# Designing a minibinder against RBE_0357

The target is the putative ankyrin repeat protein RBE_0357 from Rickettsia bellii, or possibly one domain of it. Its binding site is mostly helical, with hydrophobic side chains lying among polar and charged ones.

Target sequence: MENNISNVRIHLHRKCDVNEQDIYGKTALHYAYTKRNIDIIKILLKCPGIKICIKDNDDYTPVDLICSTISSYIASSLENKIDEVDKLGETPHYENG

Starting binder, a 71-residue design with three helices: SEQERARAALVEIRRGRDAGDTSIAFIEFMHRTLEPLIAEARAAGDPAELRTNQDFAEILQLILNPKRAAQ

Co-folded model of the target and the binder:
Amino acid sequence: MENNISNVRIHLHRKCDVNEQDIYGKTALHYAYTKRNIDIIKILLKCPGIKICIKDNDDYTPVDLICSTISSYIASSLENKIDEVDKLGETPHYENG
Amino acid sequence: SEQERARAALVEIRRGRDAGDTSIAFIEFMHRTLEPLIAEARAAGDPAELRTNQDFAEILQLILNPKRAAQ
């Protein structure tokens, strides 16, 4: 819903608990990851006392979302890297793991 | 070799992704795996790819060391 940097700063300025959960059990960090807003994610992770393992009502933590997003990205990057080597004349006889 | 490491890394990343792994060991592994990807993105002159890799590496570092992540 409200995921831009200005909204995060307003919450922090008003001394709201950065770990405050809404009616869905979600913290600001949950929403920042859902919107994939890297700048907001960094800001929240740098906040003193930030908790990264708070479960929302669906039992997801911000860490679950972070690991899923980054592991998927790394997998794609490695797949592209391996395919690029194959195009440069490396043999295609490796087995996929 | 770097190619051999890339293939081994892919196997481990896929395992953790599919398992929903959130362990410190897996997070450290992802961080280490991003290091050569950062170097390659920098060498290729791809600023968007470089920024994305650097952002993810920073996020993982912040998760691993939350009280020391002042940057």
């Amino acid at each position: 819903m409200e995921n831009n940097i200005s909204n995060v700063r307003i919450h922090l300025h008003r001394k709201c608990d950065v770990n405050e959960q809404d009616i869905y059990g979600k913290t600001a960090l949950h929403y920042a990851y859902t919107k994939r807003n890297i700048d907001i994610i960094k800001i929240l992770l740098k906040c003193p006392g930030i908790k990264i393992c708070i479960k929302d009502n669906d039992d997801y933590t911000p860490v679950d979302l972070i690991c899923s997003t980054i592991s998927s990205y790394i997998a794609s990057s490695l797949e592209n890297k391996i395919d690029e080597v194959d195009k440069l004349g490396e043999t295609p006889h490796y087995e996929n793991g | 070799s770097e190619q051999e490491r890339a293939r081994a890394a892919l196997v481990e990343i896929r395992r953790g992704r599919d398992a929903g792994d959130t362990s410190i060991a897996f997070i450290e592994f992802m961080h280490r795996t991003l290091e050569p990807l950062i170097a390659e993105a920098r060498a290729a002159g791809d600023p968007a790819e470089l920024r994305t890799n650097q952002d993810f590496a920073e996020i993982l570092q912040l998760i691993l060391n939350p009280k020391r992540a002042a940057q």

All structures and outcomes here are computed predictions, unconfirmed by experiment. Each trial mutates the best design so far, called the parent.

## Trial 1

Q: N53, in binder helix 3, lies against the target's Y73 and hydrogen-bonds to it. What does N53F do?

A: It scores level with the parent and is not kept. The phenylalanine touches target Y73 and S77, so added packing may offset the lost hydrogen bond.

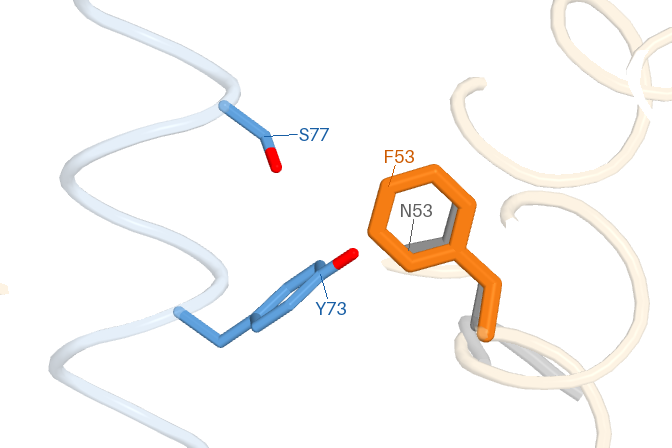
N53F beside target Y73 and S77, with the old side chain gray, the new one orange and target residues blue. Only one of the repeated predictions is pictured each time, with dashes for its possible hydrogen bonds; the text follows the consensus of the predictions, so the two can differ.

## Trial 2

Q: Q71, the binder's last residue, has no lasting contact with the target. How does Q71W fare?

A: Predicted binding is about the same, and the parent stays. The tryptophan reaches target K46, but a contact from a presumably mobile chain end may be worth little.

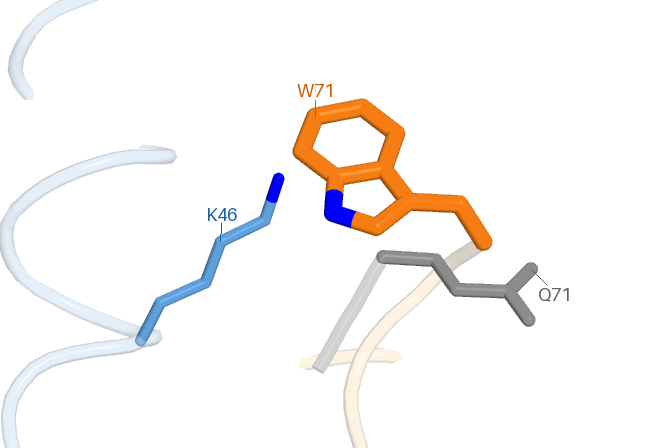
Q71W beside target K46.

## Trial 3

Q: K67, late in binder helix 3, makes no consistent contact with the target. What follows from K67L?

A: The mutant is predicted to bind better and becomes the parent. L67 rests on I52 in a target loop, and the binder's P66 now does too. Leucine probably suits this hydrophobic spot because it can cover it without burying a charge.

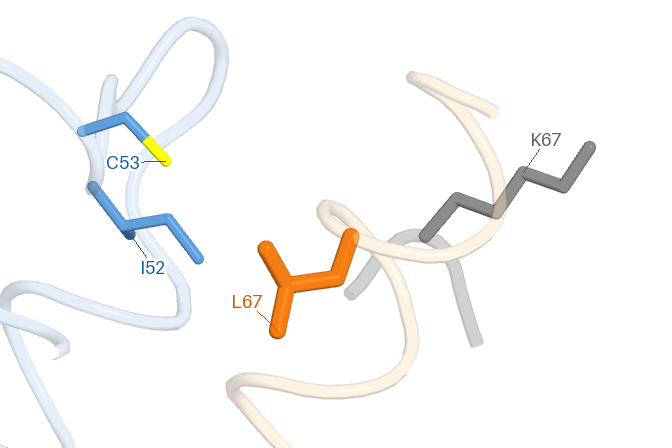
K67L near target I52 and C53, with the old binder superimposed on the new pose.

## Trial 4

Q: P66, in binder helix 3, touches target I52. What is the effect of P66I?

A: It scores above the parent and is carried forward. I66 contacts target L45 and I50 as well as I52. The branched side chain likely covers more of the hydrophobic patch, and removing proline may also steady the helix.

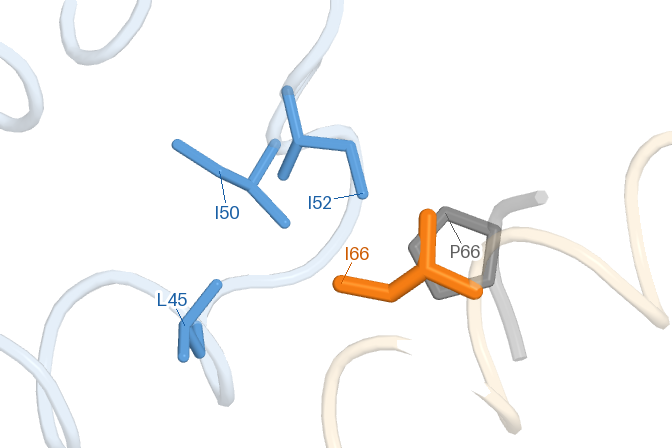
P66I with target L45, I50 and I52.

## Trial 5

Q: Q3, in binder helix 1, lies against target V85 and E90. Does shortening it with Q3N matter?

A: The prediction hardly moves, so Q3 stays. N3 only grazes target V85, which suggests that the glutamine's packing contributes little.

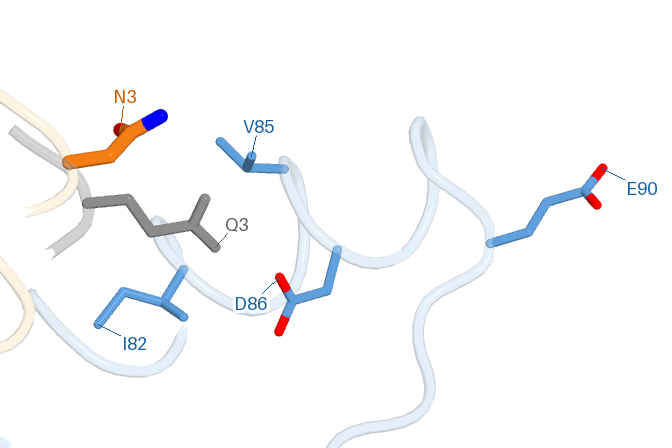
Q3N with target I82, V85, D86 and E90.

## Trial 6

Q: L37, in binder helix 2, rests on target S77. What happens with L37Q?

A: Mutant and parent score alike, and leucine is retained. The glutamine hydrogen-bonds to target S77, apparently an even trade for the packing it replaces.

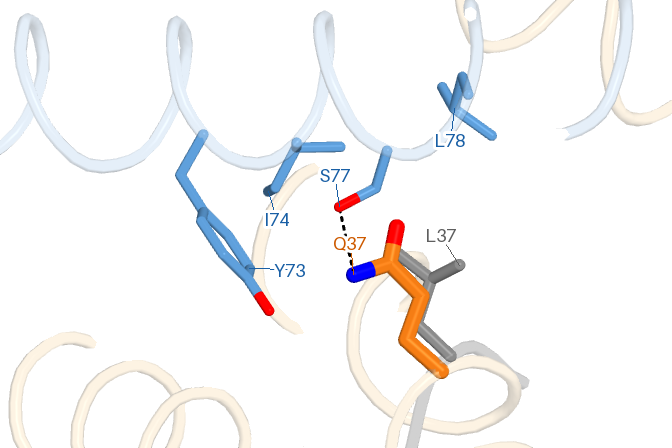
L37Q with target Y73, I74, S77 and L78.

## Trial 7

Q: In binder helix 3, E49 brushes target Y73 and T52 sits against it. How does E49A/T52R compare?

A: The pair ties with the parent and is set aside. A49 and R52 meet target Y73 much as before. Binder R51 gains a salt bridge to target D39 but also nears the positive K42 there, and these effects may cancel.

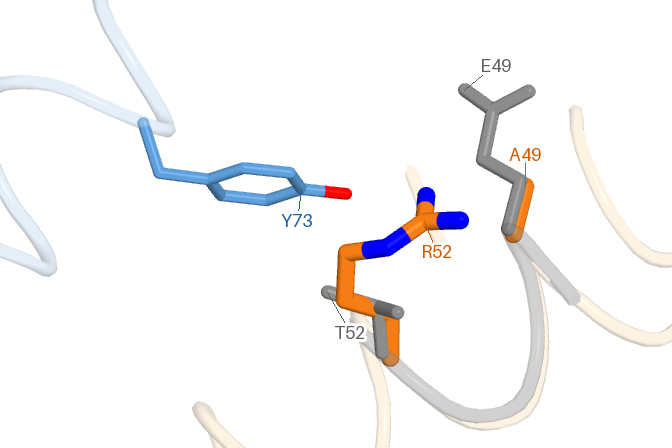
E49A/T52R beside target Y73.

## Trial 8

Q: Binder N53 still has its hydrogen bond and packing with target Y73. What does the smaller side chain of N53S bring?

A: It leaves predicted binding essentially unchanged and is not adopted. Serine touches target Y73 without the hydrogen bond. Since phenylalanine also gives up that bond at no apparent cost, the bond seems dispensable.

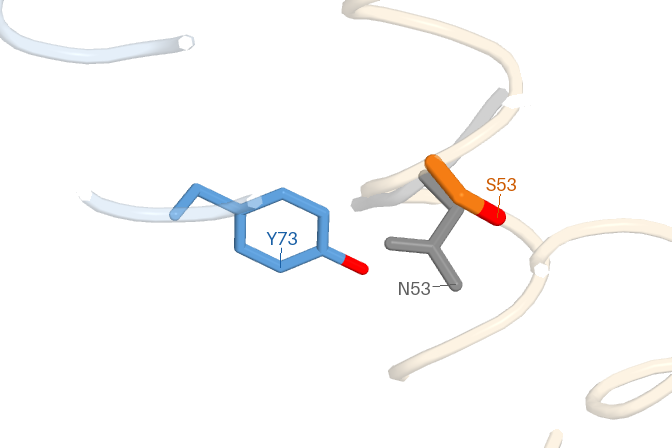
N53S beside target Y73.

## Trial 9

Q: R17, in binder helix 1, lies across target S71 and S72. What comes of R17P?

A: The mutant scores on a par with the parent, which stays. Proline makes no lasting target contact, while binder T22 gains hydrogen bonding to target D64. That may compensate, or the arginine's contacts may simply matter little.

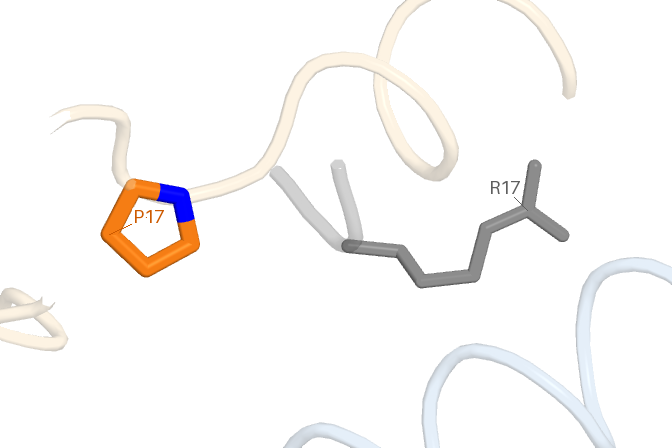
R17P with the old binder superimposed on the new pose and no target residue near enough to draw.

## Trial 10

Q: In binder helix 3, D55 touches target I38 and forms a salt bridge with K42, while F56 lies against target I70 and Y73. What does D55M/F56D do?

A: It is predicted to bind worse, though with some doubt, and is dropped. M55 retains only target I38. D56 pairs with target R36 and still touches I70, but loses Y73. The missing K42 bridge or the replacement of an aromatic ring by a charge beside I70 could be responsible; this trial cannot separate them.

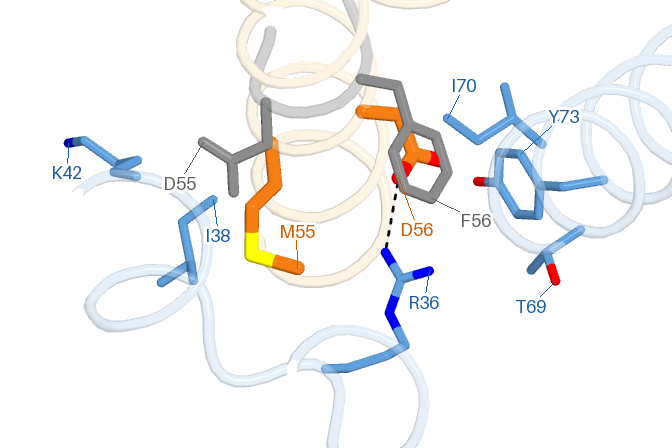
D55M/F56D with target R36, I38, K42, I70 and Y73.

## Trial 11

Q: R14, in binder helix 1, forms a salt bridge with target E79. How does the charge reversal R14D fare?

A: It scores about even, and the parent is unchanged. D14 now places a negative charge near target E79, so the contacts do not readily explain the result. Water may screen this pair.

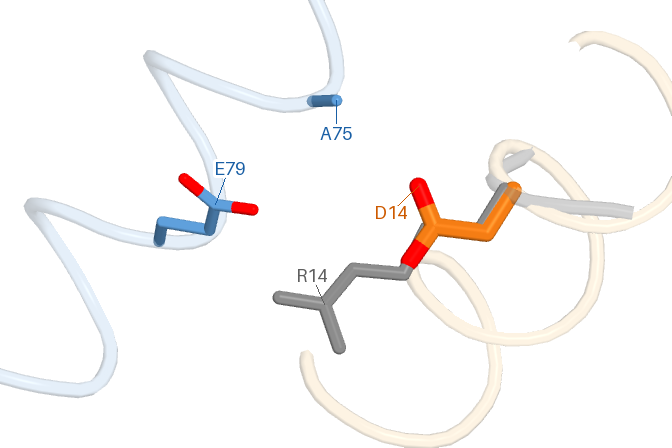
R14D with target A75 and E79.

## Trial 12

Q: In binder helix 1, A6 touches target I82, and R17 touches target S71 and S72. What is the effect of A6R/R17K?

A: The double mutant scores slightly above the parent and replaces it. R6 spans target L78, K81 and I82, while K17 keeps both serine contacts. Target K81 also exchanges a salt bridge with binder E2 for one with binder E49. The long arm of R6 may add useful packing, but this trial alone cannot credit either mutation.

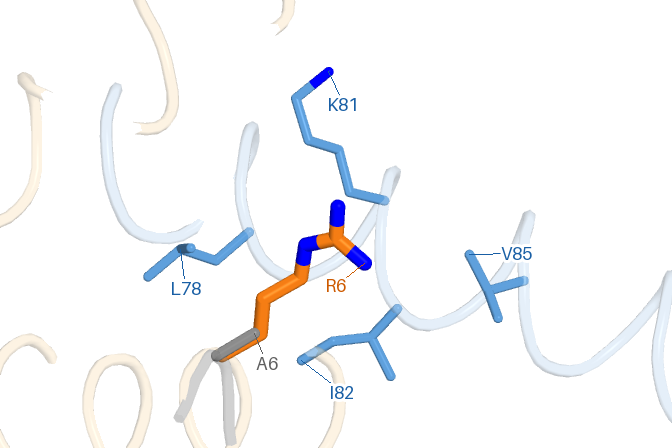
A6R with target L78, K81, I82 and V85.

## Trial 13

Q: D55, in binder helix 3, sits against target I38 and pairs with K42. What happens with D55Y?

A: Predicted binding is worse, so aspartate stays. The tyrosine touches target I38, D39 and K42 and hydrogen-bonds to D39, but the salt bridge is gone, as is the one between binder E58 and target K46. Both also vanish in trial 10, suggesting that charge pairing matters more here than added bulk.

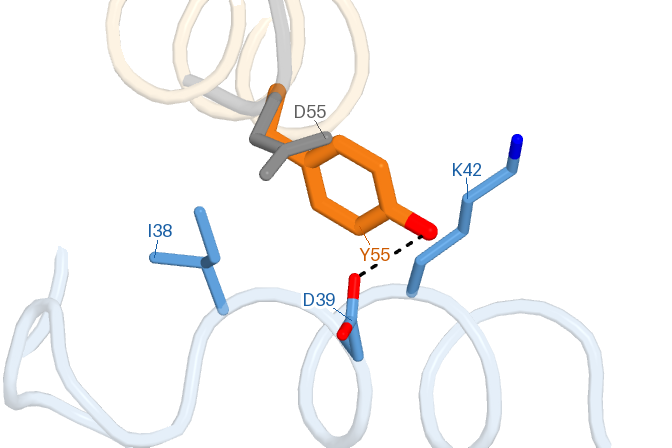
D55Y with target I38, D39 and K42.

## Trial 14

Q: L10, in binder helix 1, nestles against target A75, L78 and E79. What does L10W change?

A: The two designs score about the same, and leucine remains. Tryptophan adds target I82, but binder R6 loses its contacts with target L78 and I82. The larger ring seems merely to redistribute the packing.

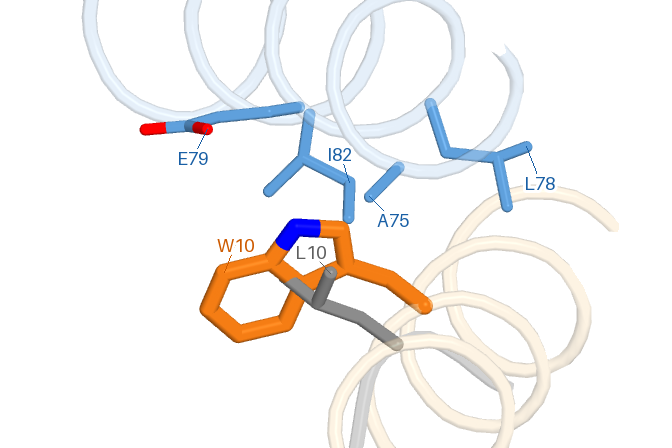
L10W with target A75, L78, E79 and I82.

## Trial 15

Q: K17, in binder helix 1, touches target S71 and S72. What follows from the reversion K17R?

A: It makes no clear difference to predicted binding, and K17 is kept. Arginine touches the same serines. With the two residues interchangeable here, the slight gain in trial 12 most likely comes from A6R.

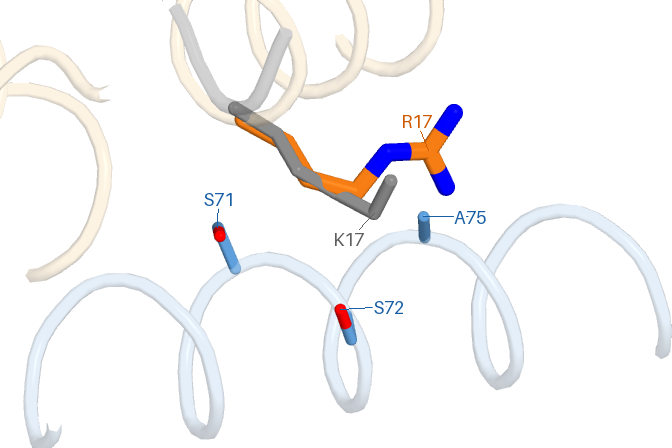
K17R with target S71, S72 and A75.

## Trial 16

Q: R6, in binder helix 1, lies along target L78, K81 and I82. How does R6Y compare?

A: It scores below the parent and is discarded. Tyrosine touches the same residues, so those contacts do not explain the drop. Binder Q3 loses its hydrogen bond to the backbone of target I82, hinting that a rigid ring fits less easily than a flexible chain. The lost positive charge may also matter.

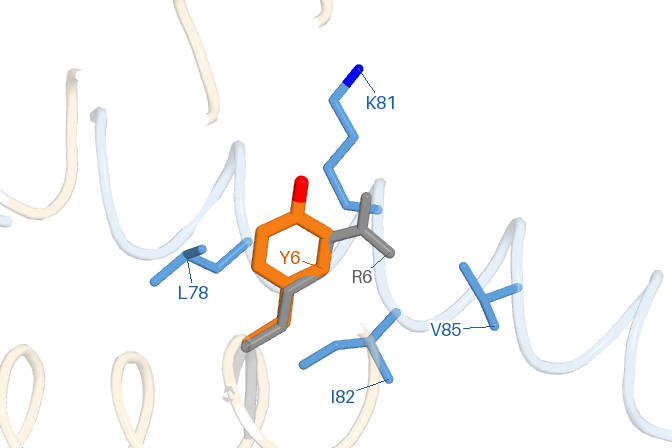
R6Y with target L78, K81, I82 and V85.

## Trial 17

Q: Binder Q3 now touches target V85 and hydrogen-bonds to target D86 and the I82 backbone. What does Q3N do in this setting?

A: As in trial 5, it scores level and is not kept. Asparagine preserves these interactions and also rests on target I82, so either amide appears to serve.

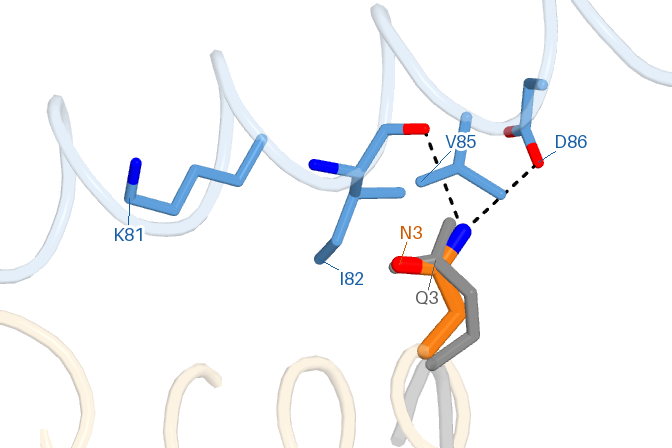
Q3N with target K81, I82, V85 and D86.

## What this target wants from a binder

The best design carries A6R/R17K/P66I/K67L and is predicted to bind far better than the start.

Final sequence: SEQERRRAALVEIRRGKDAGDTSIAFIEFMHRTLEPLIAEARAAGDPAELRTNQDFAEILQLILNILRAAQ

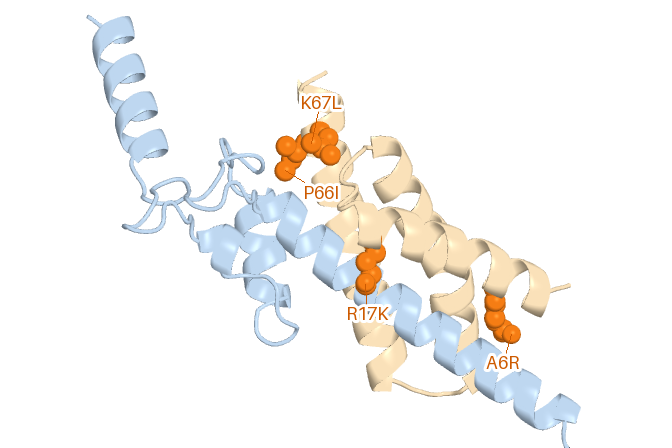
The final complex, with the target pale blue, the binder pale orange and side chains that differ from the start as orange spheres.

The predictions most clearly favor aliphatic side chains at binder positions 66 and 67, against the target loop around I52. They also favor aspartate at binder position 55, facing target K42, and, more modestly, arginine at position 6, along target L78, K81 and I82.

Between these sites, binder I13, M30, L34, F56, I59, L60 and I63 form a hydrophobic face over target I66, I70 and I74. Its importance is inferred from the modelled contacts, since none of these residues is mutated alone. Binder positions 3, 10, 14, 17, 37, 49, 52, 53 and 71 tolerate the substitutions tried without clear gain.

The predictions argue against tyrosine at binder position 6 or 55 and, less firmly, against giving up the acid at 55 together with the aromatic ring at 56.